How does a binder grip a surface where oily side chains lie among charged ones and stretches of loop backbone? Covering nonpolar groups is generally favourable, but polar groups stripped of water need new partners. Here a nanobody faces that problem on a bacterial DUF5615 domain-containing protein.

Target sequence: MPIKFLADEDFPKPLVTKIRDFGFSVKTIQQKNLQGSSDKTVANLALKEKRIILTFDKDFLKNQTEKLQAVIFNFPKTPTSEIIPLMENFLTALIKVKFKKGKVLKFSKNGLEEI

Starting nanobody: EVQLVESGGGVVQPGGSLRLSCAASGFIYGLYHSHWVRQAPGKGPEWVSSILKGGNIKVYADSVKGRFTISRDNSKNTLYLQMNSLRPEDTALYYCARTFEAPYPTSDSVGYFDYSSQGTLVTVSS

Predicted starting complex, target first:
Amino acid sequence: MPIKFLADEDFPKPLVTKIRDFGFSVKTIQQKNLQGSSDKTVANLALKEKRIILTFDKDFLKNQTEKLQAVIFNFPKTPTSEIIPLMENFLTALIKVKFKKGKVLKFSKNGLEEI
Amino acid sequence: EVQLVESGGGVVQPGGSLRLSCAASGFIYGLYHSHWVRQAPGKGPEWVSSILKGGNIKVYADSVKGRFTISRDNSKNTLYLQMNSLRPEDTALYYCARTFEAPYPTSDSVGYFDYSSQGTLVTVSS
């Protein structure tokens, strides 16, 4: 099964570009014409298309189905330019996790962790 | 026509080494991720290793980690698998495959490969 991502509206575009440069499929809310849509609509799309949600919003899952796959980026007060170099490590670690339904991970300076 | 042609299989004793090659033609090799898969007699396909199109991201199945090394030379359109410290359980038909999008590196993902080679037999026995 291909690894596919759905980037939340606030996920930085330079990180999307970097993930695509490594050969991964990422769609954005803008590309799905879902700008301004509810978190429920975004979650339903991710489930339908079997995409892992990428978000910086720690509270994203409070109102979401338990079947979502997601990675929460936890980089407080960190410029995007400092996160870009970590994307190779992120993708290498993600590939090895064998991501399953309902699994949520956190990516931070400490690496990729299960929540 | 897309082609992936592997070579380097054979019979070796336990503890021996082999180097597999997979020559690609008929497509832009640098745009694709490359994979090694093996299938032991009477078993389903087992993902062995992957190297992403840029050559920087390499991943291995736990069963081969530390013994096998994947590499690619985009100037020669060739994928390699260096297999060291071979064991009888490494006996299998080994084939290479490509994908445009990165798959999960699991044996269940083998069905998503958009082209696979015929395979070369590796036998590890006394």
């Amino acid at each position: 099964m291909p690894i596919k991502f759905l980037a939340d509206e606030d996920f930085p575009k330079p990180l999307v570009t970097k993930i695509r440069d490594f050969g991964f499929s990422v769609k954005t809310i803008q590309q799905k014409n879902l700008q301004g849509s509810s978190d429920k609509t975004v979650a339903n799309l991710a489930l339908k298309e079997k995409r892992i949600i990428l978000t910086f919003d720690k509270d994203f899952l409070k109102n979401q189905t338990e079947k979502l796959q997601a990675v929460i980026f936890n980089f407080p007060k960190t410029p995007t330019s400092e996160i870009i170099p970590l994307m190779e490590n992120f993708l290498t670690a993600l590939i090895k996790v064998k991501f399953k339904k309902g699994k949520v991970l956190k990516f931070s300076k400490n690496g990729l962790e299960e929540i | 026509e897309v082609q992936l042609v592997e070579s380097g299989g054979g019979v070796v004793q336990p503890g021996g080494s082999l180097r597999l090659s997979c020559a690609a033609s008929g497509f832009i090799y640098g745009l694709y991720h490359s994979h090694w898969v093996r299938q032991a007699p009477g078993k389903g396909p087992e993902w062995v290793s992957s190297i992403l199109k840029g050559g920087n991201i390499k991943v291995y199945a736990d069963s081969v980690k530390g013994r096998f090394t994947i590499s690619r030379d985009n100037s020669k359109n060739t994928l390699y698998l260096q297999m060291n410290s071979l064991r009888p359980e490494d006996t299998a038909l080994y084939y290479c495959a490509r994908t445009f999008e990165a798959p999960y590196p699991t044996s269940d993902s083998v069905g998503y490969f958009d082209y696979s080679s015929q395979g070369t037999l590796v036998t590890v026995s006394s």

All structures and outcomes here are computed, and none has been checked by experiment. Each variant is built on the best design so far, called the template. Numbering is sequential along each chain, with no antibody scheme, and residues belong to the binder unless marked as the target's.

## Variant 1

The starting design has no reliable pose, so its contacts are unknown. In the model, does L52→F/K53→R/A102→V tighten or loosen the complex?

Result: It loosens the modelled complex. The pose remains uncertain, so no contacts explain the loss.

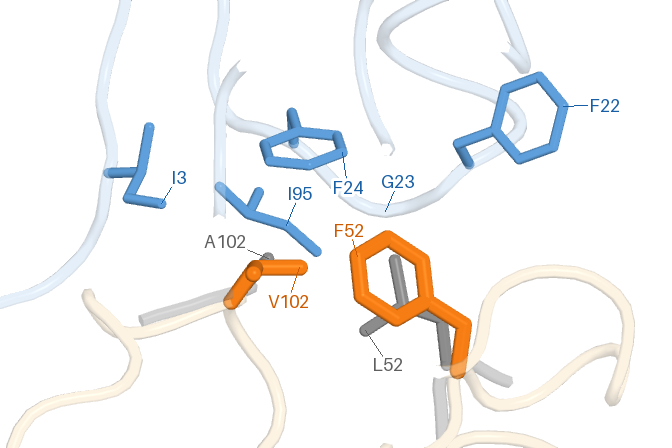
A102→V and L52→F, with old side chains gray, new ones orange, and target residues including I3, F24 and I95 blue. These views use one predicted model apiece and draw its polar contacts as dashes; the text goes by what most predictions agree on, which may be fewer bonds.

## Variant 2

From the same start, what's the verdict on N56→R/A102→N/D108→V?

Result: Unfavourable, with weaker predicted binding. Again there is no dependable pose to interpret, and the start remains the template.

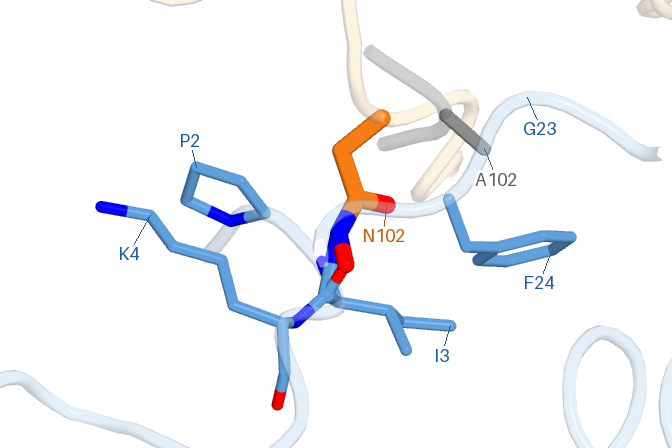
A102→N beside target I3, G23 and F24.

## Variant 3

What does A102→V/F113→L do to the starting design's binding?

Result: It greatly enhances predicted binding and becomes the template. A credible pose emerges, with V102 against target F24 and I95 and its backbone hydrogen-bonded to that of target I3. L113 makes no lasting target contact. Nonpolar packing at 102 may help, but neither swap is tested alone.

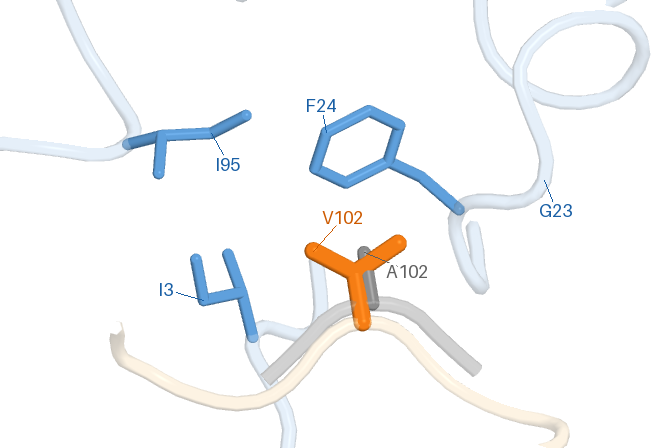
A102→V with target I3, G23, F24 and I95.

## Variant 4

V102 bonds to the backbone of target I3, while Y104 bonds to that of target M1 and rests on both residues. How does V102→T/Y104→F bind compared with the template?

Result: It is predicted to bind far more weakly, with no settled pose. Threonine may bring a hydroxyl into nonpolar surroundings, though losing the tyrosine hydroxyl could also matter.

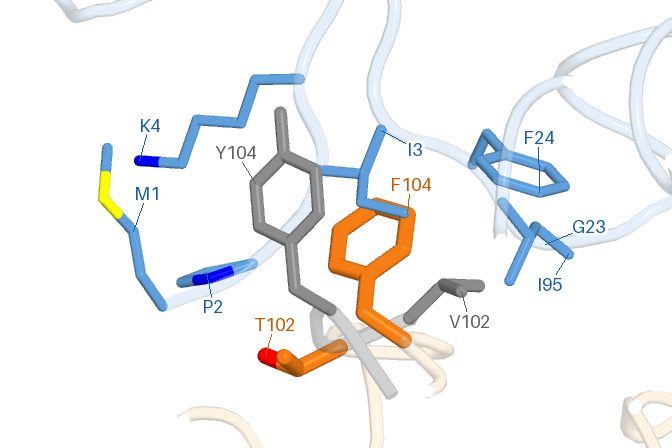
Y104→F and V102→T laid onto the template's pose, near target M1, I3, F24 and I95.

## Variant 5

H33 hydrogen-bonds to the backbone of target G23, and L52 leans on target F24. What happens to binding with H33→L/L52→Y?

Result: Predicted binding deteriorates sharply, and the pose becomes uncertain. Leucine's side chain cannot replace the histidine's hydrogen bond, and tyrosine may be too bulky at 52.

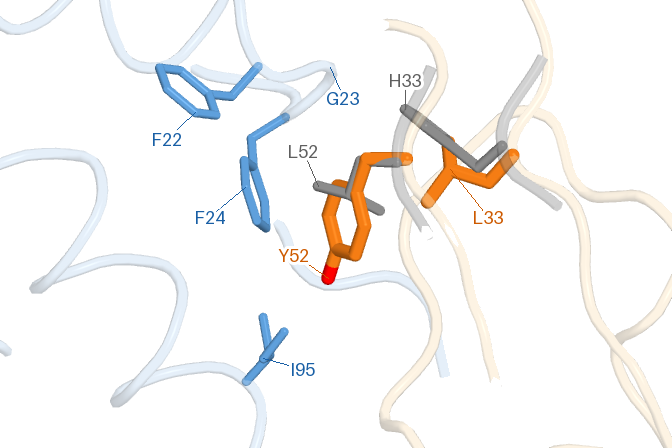
L52→Y and H33→L near target G23, F24 and I95.

## Variant 6

V102 touches target F24 and I95, Y104 touches target M1 and I3, and T106 has no steady partner. Is binding up, down or flat after V102→L/Y104→W/T106→E?

Result: Far down, by prediction. The model cannot place the binder reliably. Crowding by leucine at 102 is one possible cause among the three swaps.

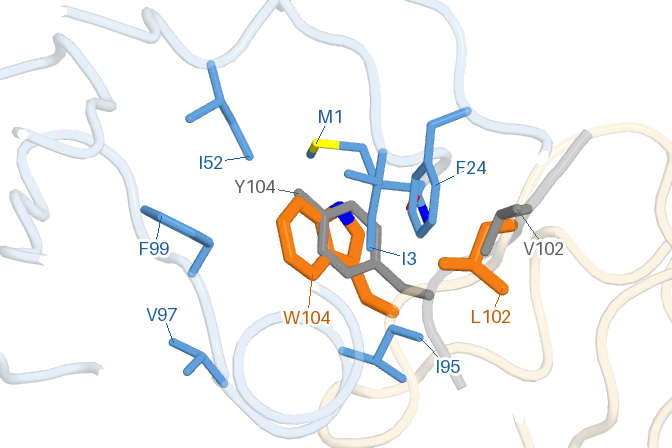
Y104→W and V102→L among target M1, I3, F24, I95 and F99.

## Variant 7

L52 meets target F24, P103 grazes the target's first three residues, and P105 sits against target I95. Does L52→W/P103→L/P105→V tighten or loosen the complex?

Result: It loosens the modelled complex greatly. W52 spreads across target F22, F24, L91, T92 and I95, L103 meets target P2, and V105 gains a backbone hydrogen bond with target I95. However, I57 loses target T92, V59 loses target K96, and K65 approaches that same positively charged lysine. The new packing seems to come at the cost of the neighbouring fit.

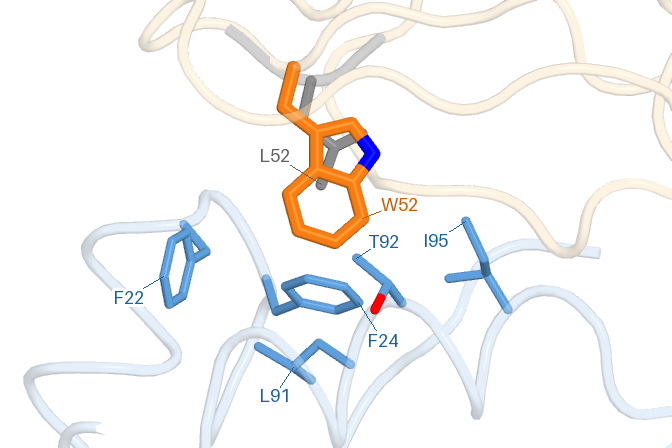
L52→W against target F22, F24, L91, T92 and I95.

## Variant 8

G30 has no regular target contact, while Y104 lies on target M1 and I3. What's the verdict on G30→S/Y104→W?

Result: Neutral. Predicted binding is about the same, so the template stays. W104 keeps the backbone bond to target M1 and also reaches target I52, I95 and F99, while S30 stays unengaged. Position 104 apparently accepts a larger ring without clear benefit.

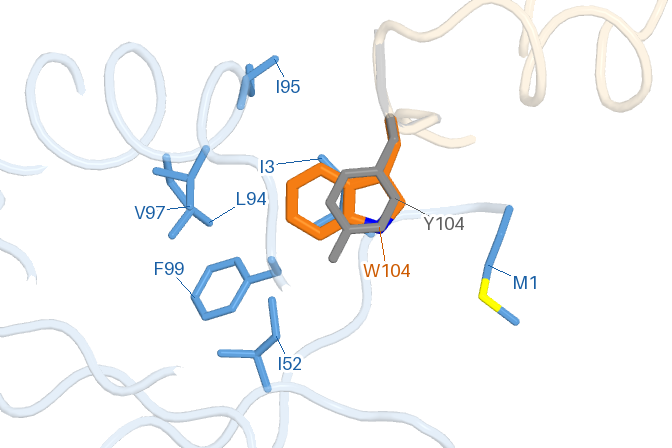
Y104→W with target M1, I3, I52, I95 and F99.

## Variant 9

N56 brushes target F22 and E88, and I57 nestles against target F22, L91 and T92. What does N56→E/I57→V do to binding?

Result: It severely impairs predicted binding and leaves no trustworthy pose. Glutamate may be repelled by target E88, and the shorter valine may cover the helical surface less well.

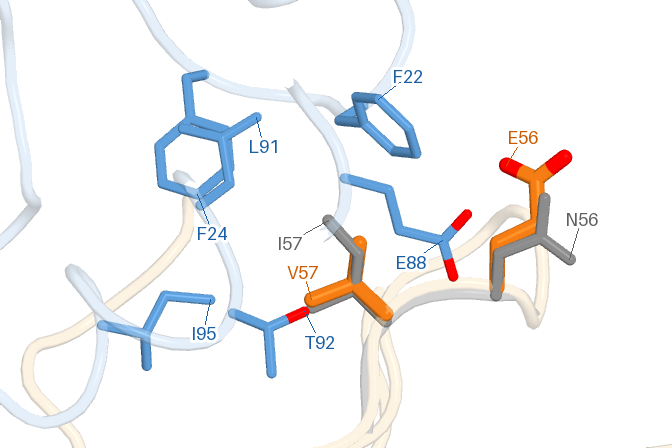
I57→V and N56→E near target F22, E88, L91 and T92.

## Variant 10

V102 fits against target F24 and I95, and Y112 against target M1. How does V102→W/Y112→V bind compared with the template?

Result: Far more weakly in the model, with its placement unresolved. Tryptophan probably overfills the space at 102, while valine at 112 may fall short of target M1.

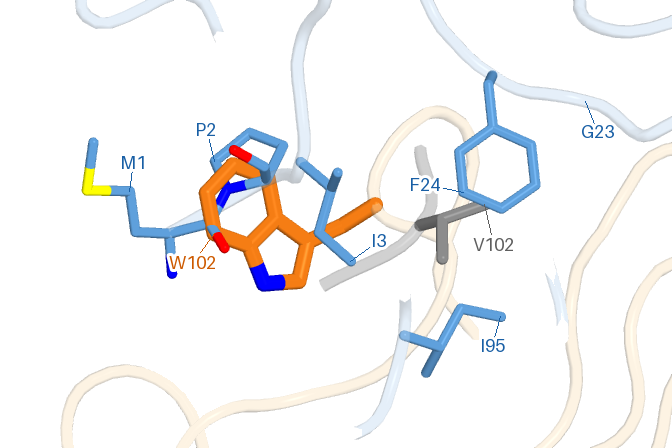
V102→W laid onto the template's pose, beside target I3, G23, F24 and I95.

## Variant 11

K53 skims target D21, F22 and G23, N56 skims target F22 and E88, and K58 just reaches target T92. What happens to binding with K53→S/N56→R/K58→S?

Result: Binding is expected to deteriorate. S53 has no stable contact, and R56 lies on target F22 but near target K18. Repulsion between those positive charges may contribute, as may shortening the side chain at 53.

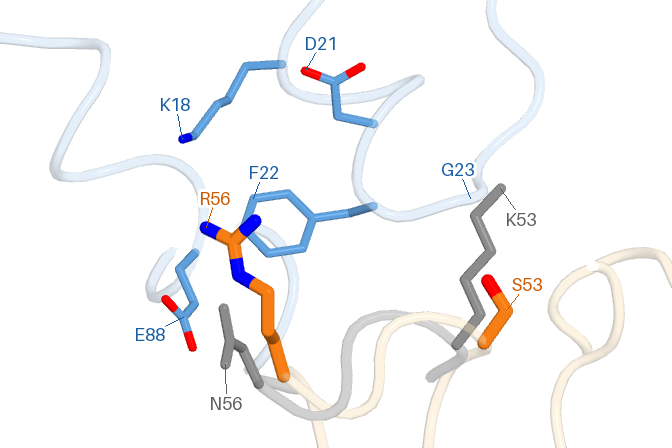
N56→R and K53→S with target K18, D21, F22 and E88.

## Variant 12

V59 contacts target I95 and K96, and V102 contacts target F24 and I95. Is binding up, down or flat after V59→I/V102→S?

Result: Steeply down in the prediction, without a reliable pose. Serine is small, so its polarity is a likelier problem than crowding, echoing threonine. The added bulk at 59 could also be responsible.

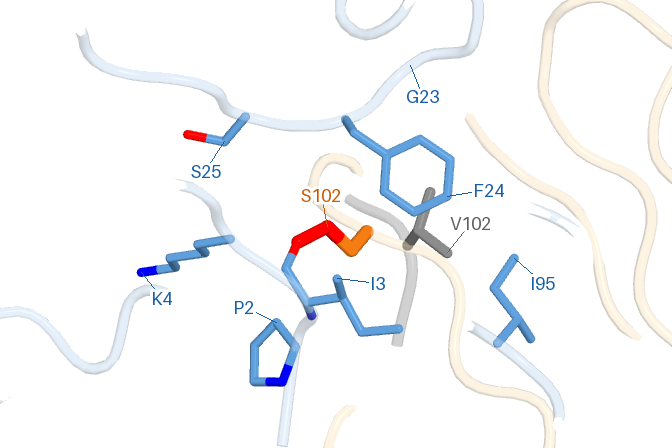
V102→S near target I3, G23, F24 and I95.

## Variant 13

G30 lacks a target partner, V102 bonds to the backbone of target I3, and P103 only grazes target M1, P2 and I3. Does G30→S/V102→A/P103→Q tighten or loosen the complex?

Result: It tightens the modelled complex greatly and becomes the template. A102 makes backbone hydrogen bonds with both target I3 and G23, Q103 bonds to the backbone of target M1, and S30 remains unengaged. Elsewhere, K53 gains a bond to the backbone of target D21, while Y60 and D62 lose their links to target K96.

A smaller side chain at 102 and release from proline's ring at 103 may let the loop settle closer. Alanine alone is not enough, since the start has it too.

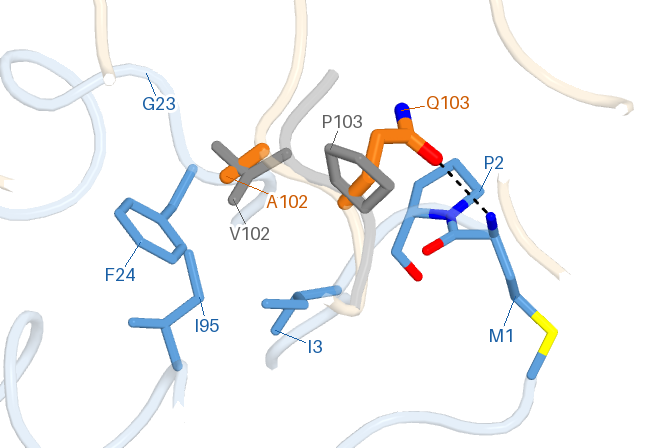
V102→A and P103→Q with target M1, P2, I3, G23 and F24.

## Variant 14

I57 now rests on target E88, L91 and T92. Y104 covers target M1, P2, I3 and F99, and S109 bonds to the backbone of target M1. What's the verdict on I57→F/Y104→M/S109→H?

Result: Strongly unfavourable, with much weaker predicted binding and no clear pose. Rings at 57 and 109 may crowd the interface, and methionine lacks tyrosine's flat face. Their effects cannot be separated.

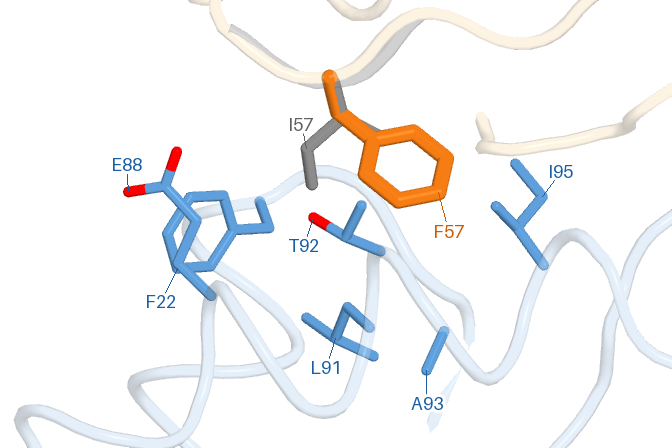
I57→F laid onto the template's pose, by target F22, E88, L91 and T92.

## Variant 15

H33 and A102 both bond to the backbone of target G23, while D108 lightly touches target M1. What does H33→S/A102→Y/D108→I do to binding?

Result: It badly impairs computed binding, and the pose is again uncertain. Tyrosine may force the paired backbones apart, and serine may be too short to reach target G23.

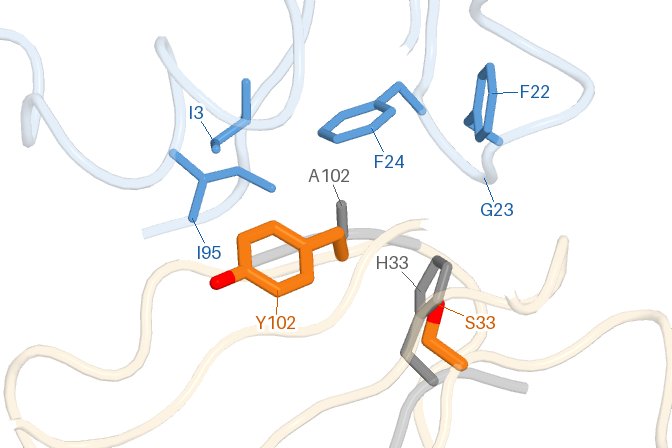
A102→Y and H33→S near target I3, G23 and F24.

## Variant 16

F100 makes only glancing contact with target G23, and L113 has no consistent partner on the target. How does F100→L/L113→F bind compared with the template?

Result: It is predicted to bind more tightly, and both swaps are kept. L100 still only grazes target G23 and F113 stays unengaged, so their contacts do not explain the gain. Better packing within the nanobody is one possibility.

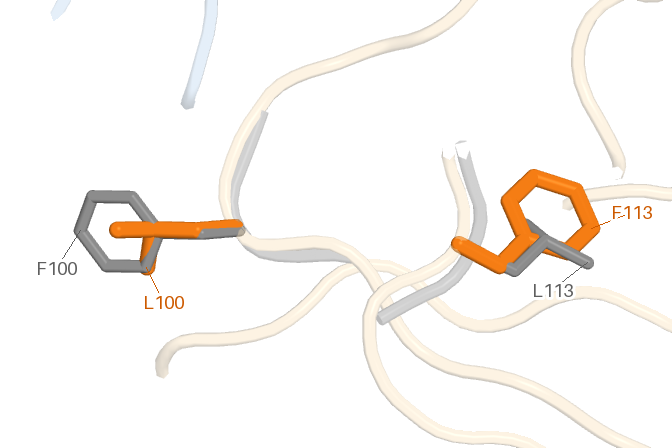
F100→L and L113→F, with no target residue near enough to draw.

## What does this target want from a binder?

The best design overall is variant 16: EVQLVESGGGVVQPGGSLRLSCAASGFIYSLYHSHWVRQAPGKGPEWVSSILKGGNIKVYADSVKGRFTISRDNSKNTLYLQMNSLRPEDTALYYCARTLEAQYPTSDSVGYFDYSSQGTLVTVSS

Its predicted binding is far better than the start's. With positions 102 and 113 back at their starting residues, the net change is G30→S/F100→L/P103→Q.

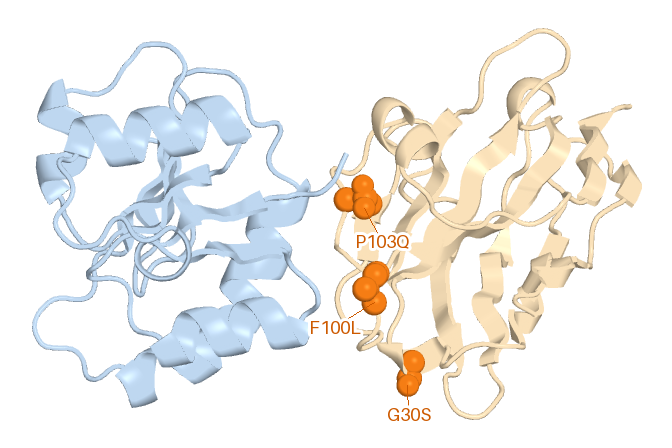
The whole final complex, with the target pale blue, the binder pale orange, and side chains that differ from the start as orange spheres.

The predictions favour a loop that hydrogen-bonds to the target's backbone: A102 to target I3 and G23, and Q103, Y104 and S109 to target M1. They point to a small nonpolar side chain at 102, glutamine over proline at 103, and tyrosine or tryptophan at 104. H33 and K53 add bonds to the backbone of target G23 and D21, respectively.

Alongside, the models favour moderately sized nonpolar side chains: L52 on target F24 and I95, I57 on target L91 and T92, and V59 and P105 on target I95. Polar partners complete the interface, with N56 bonding to target E88 and D62 forming a salt bridge with target K98.

They disfavour variants with bulky or polar residues at 102, aromatic rings at 52, either charge at 56, or a replacement for H33, although each of these comes with other swaps. Extra nonpolar contact alone does not ensure better predicted binding here, and a close backbone fit appears to matter more.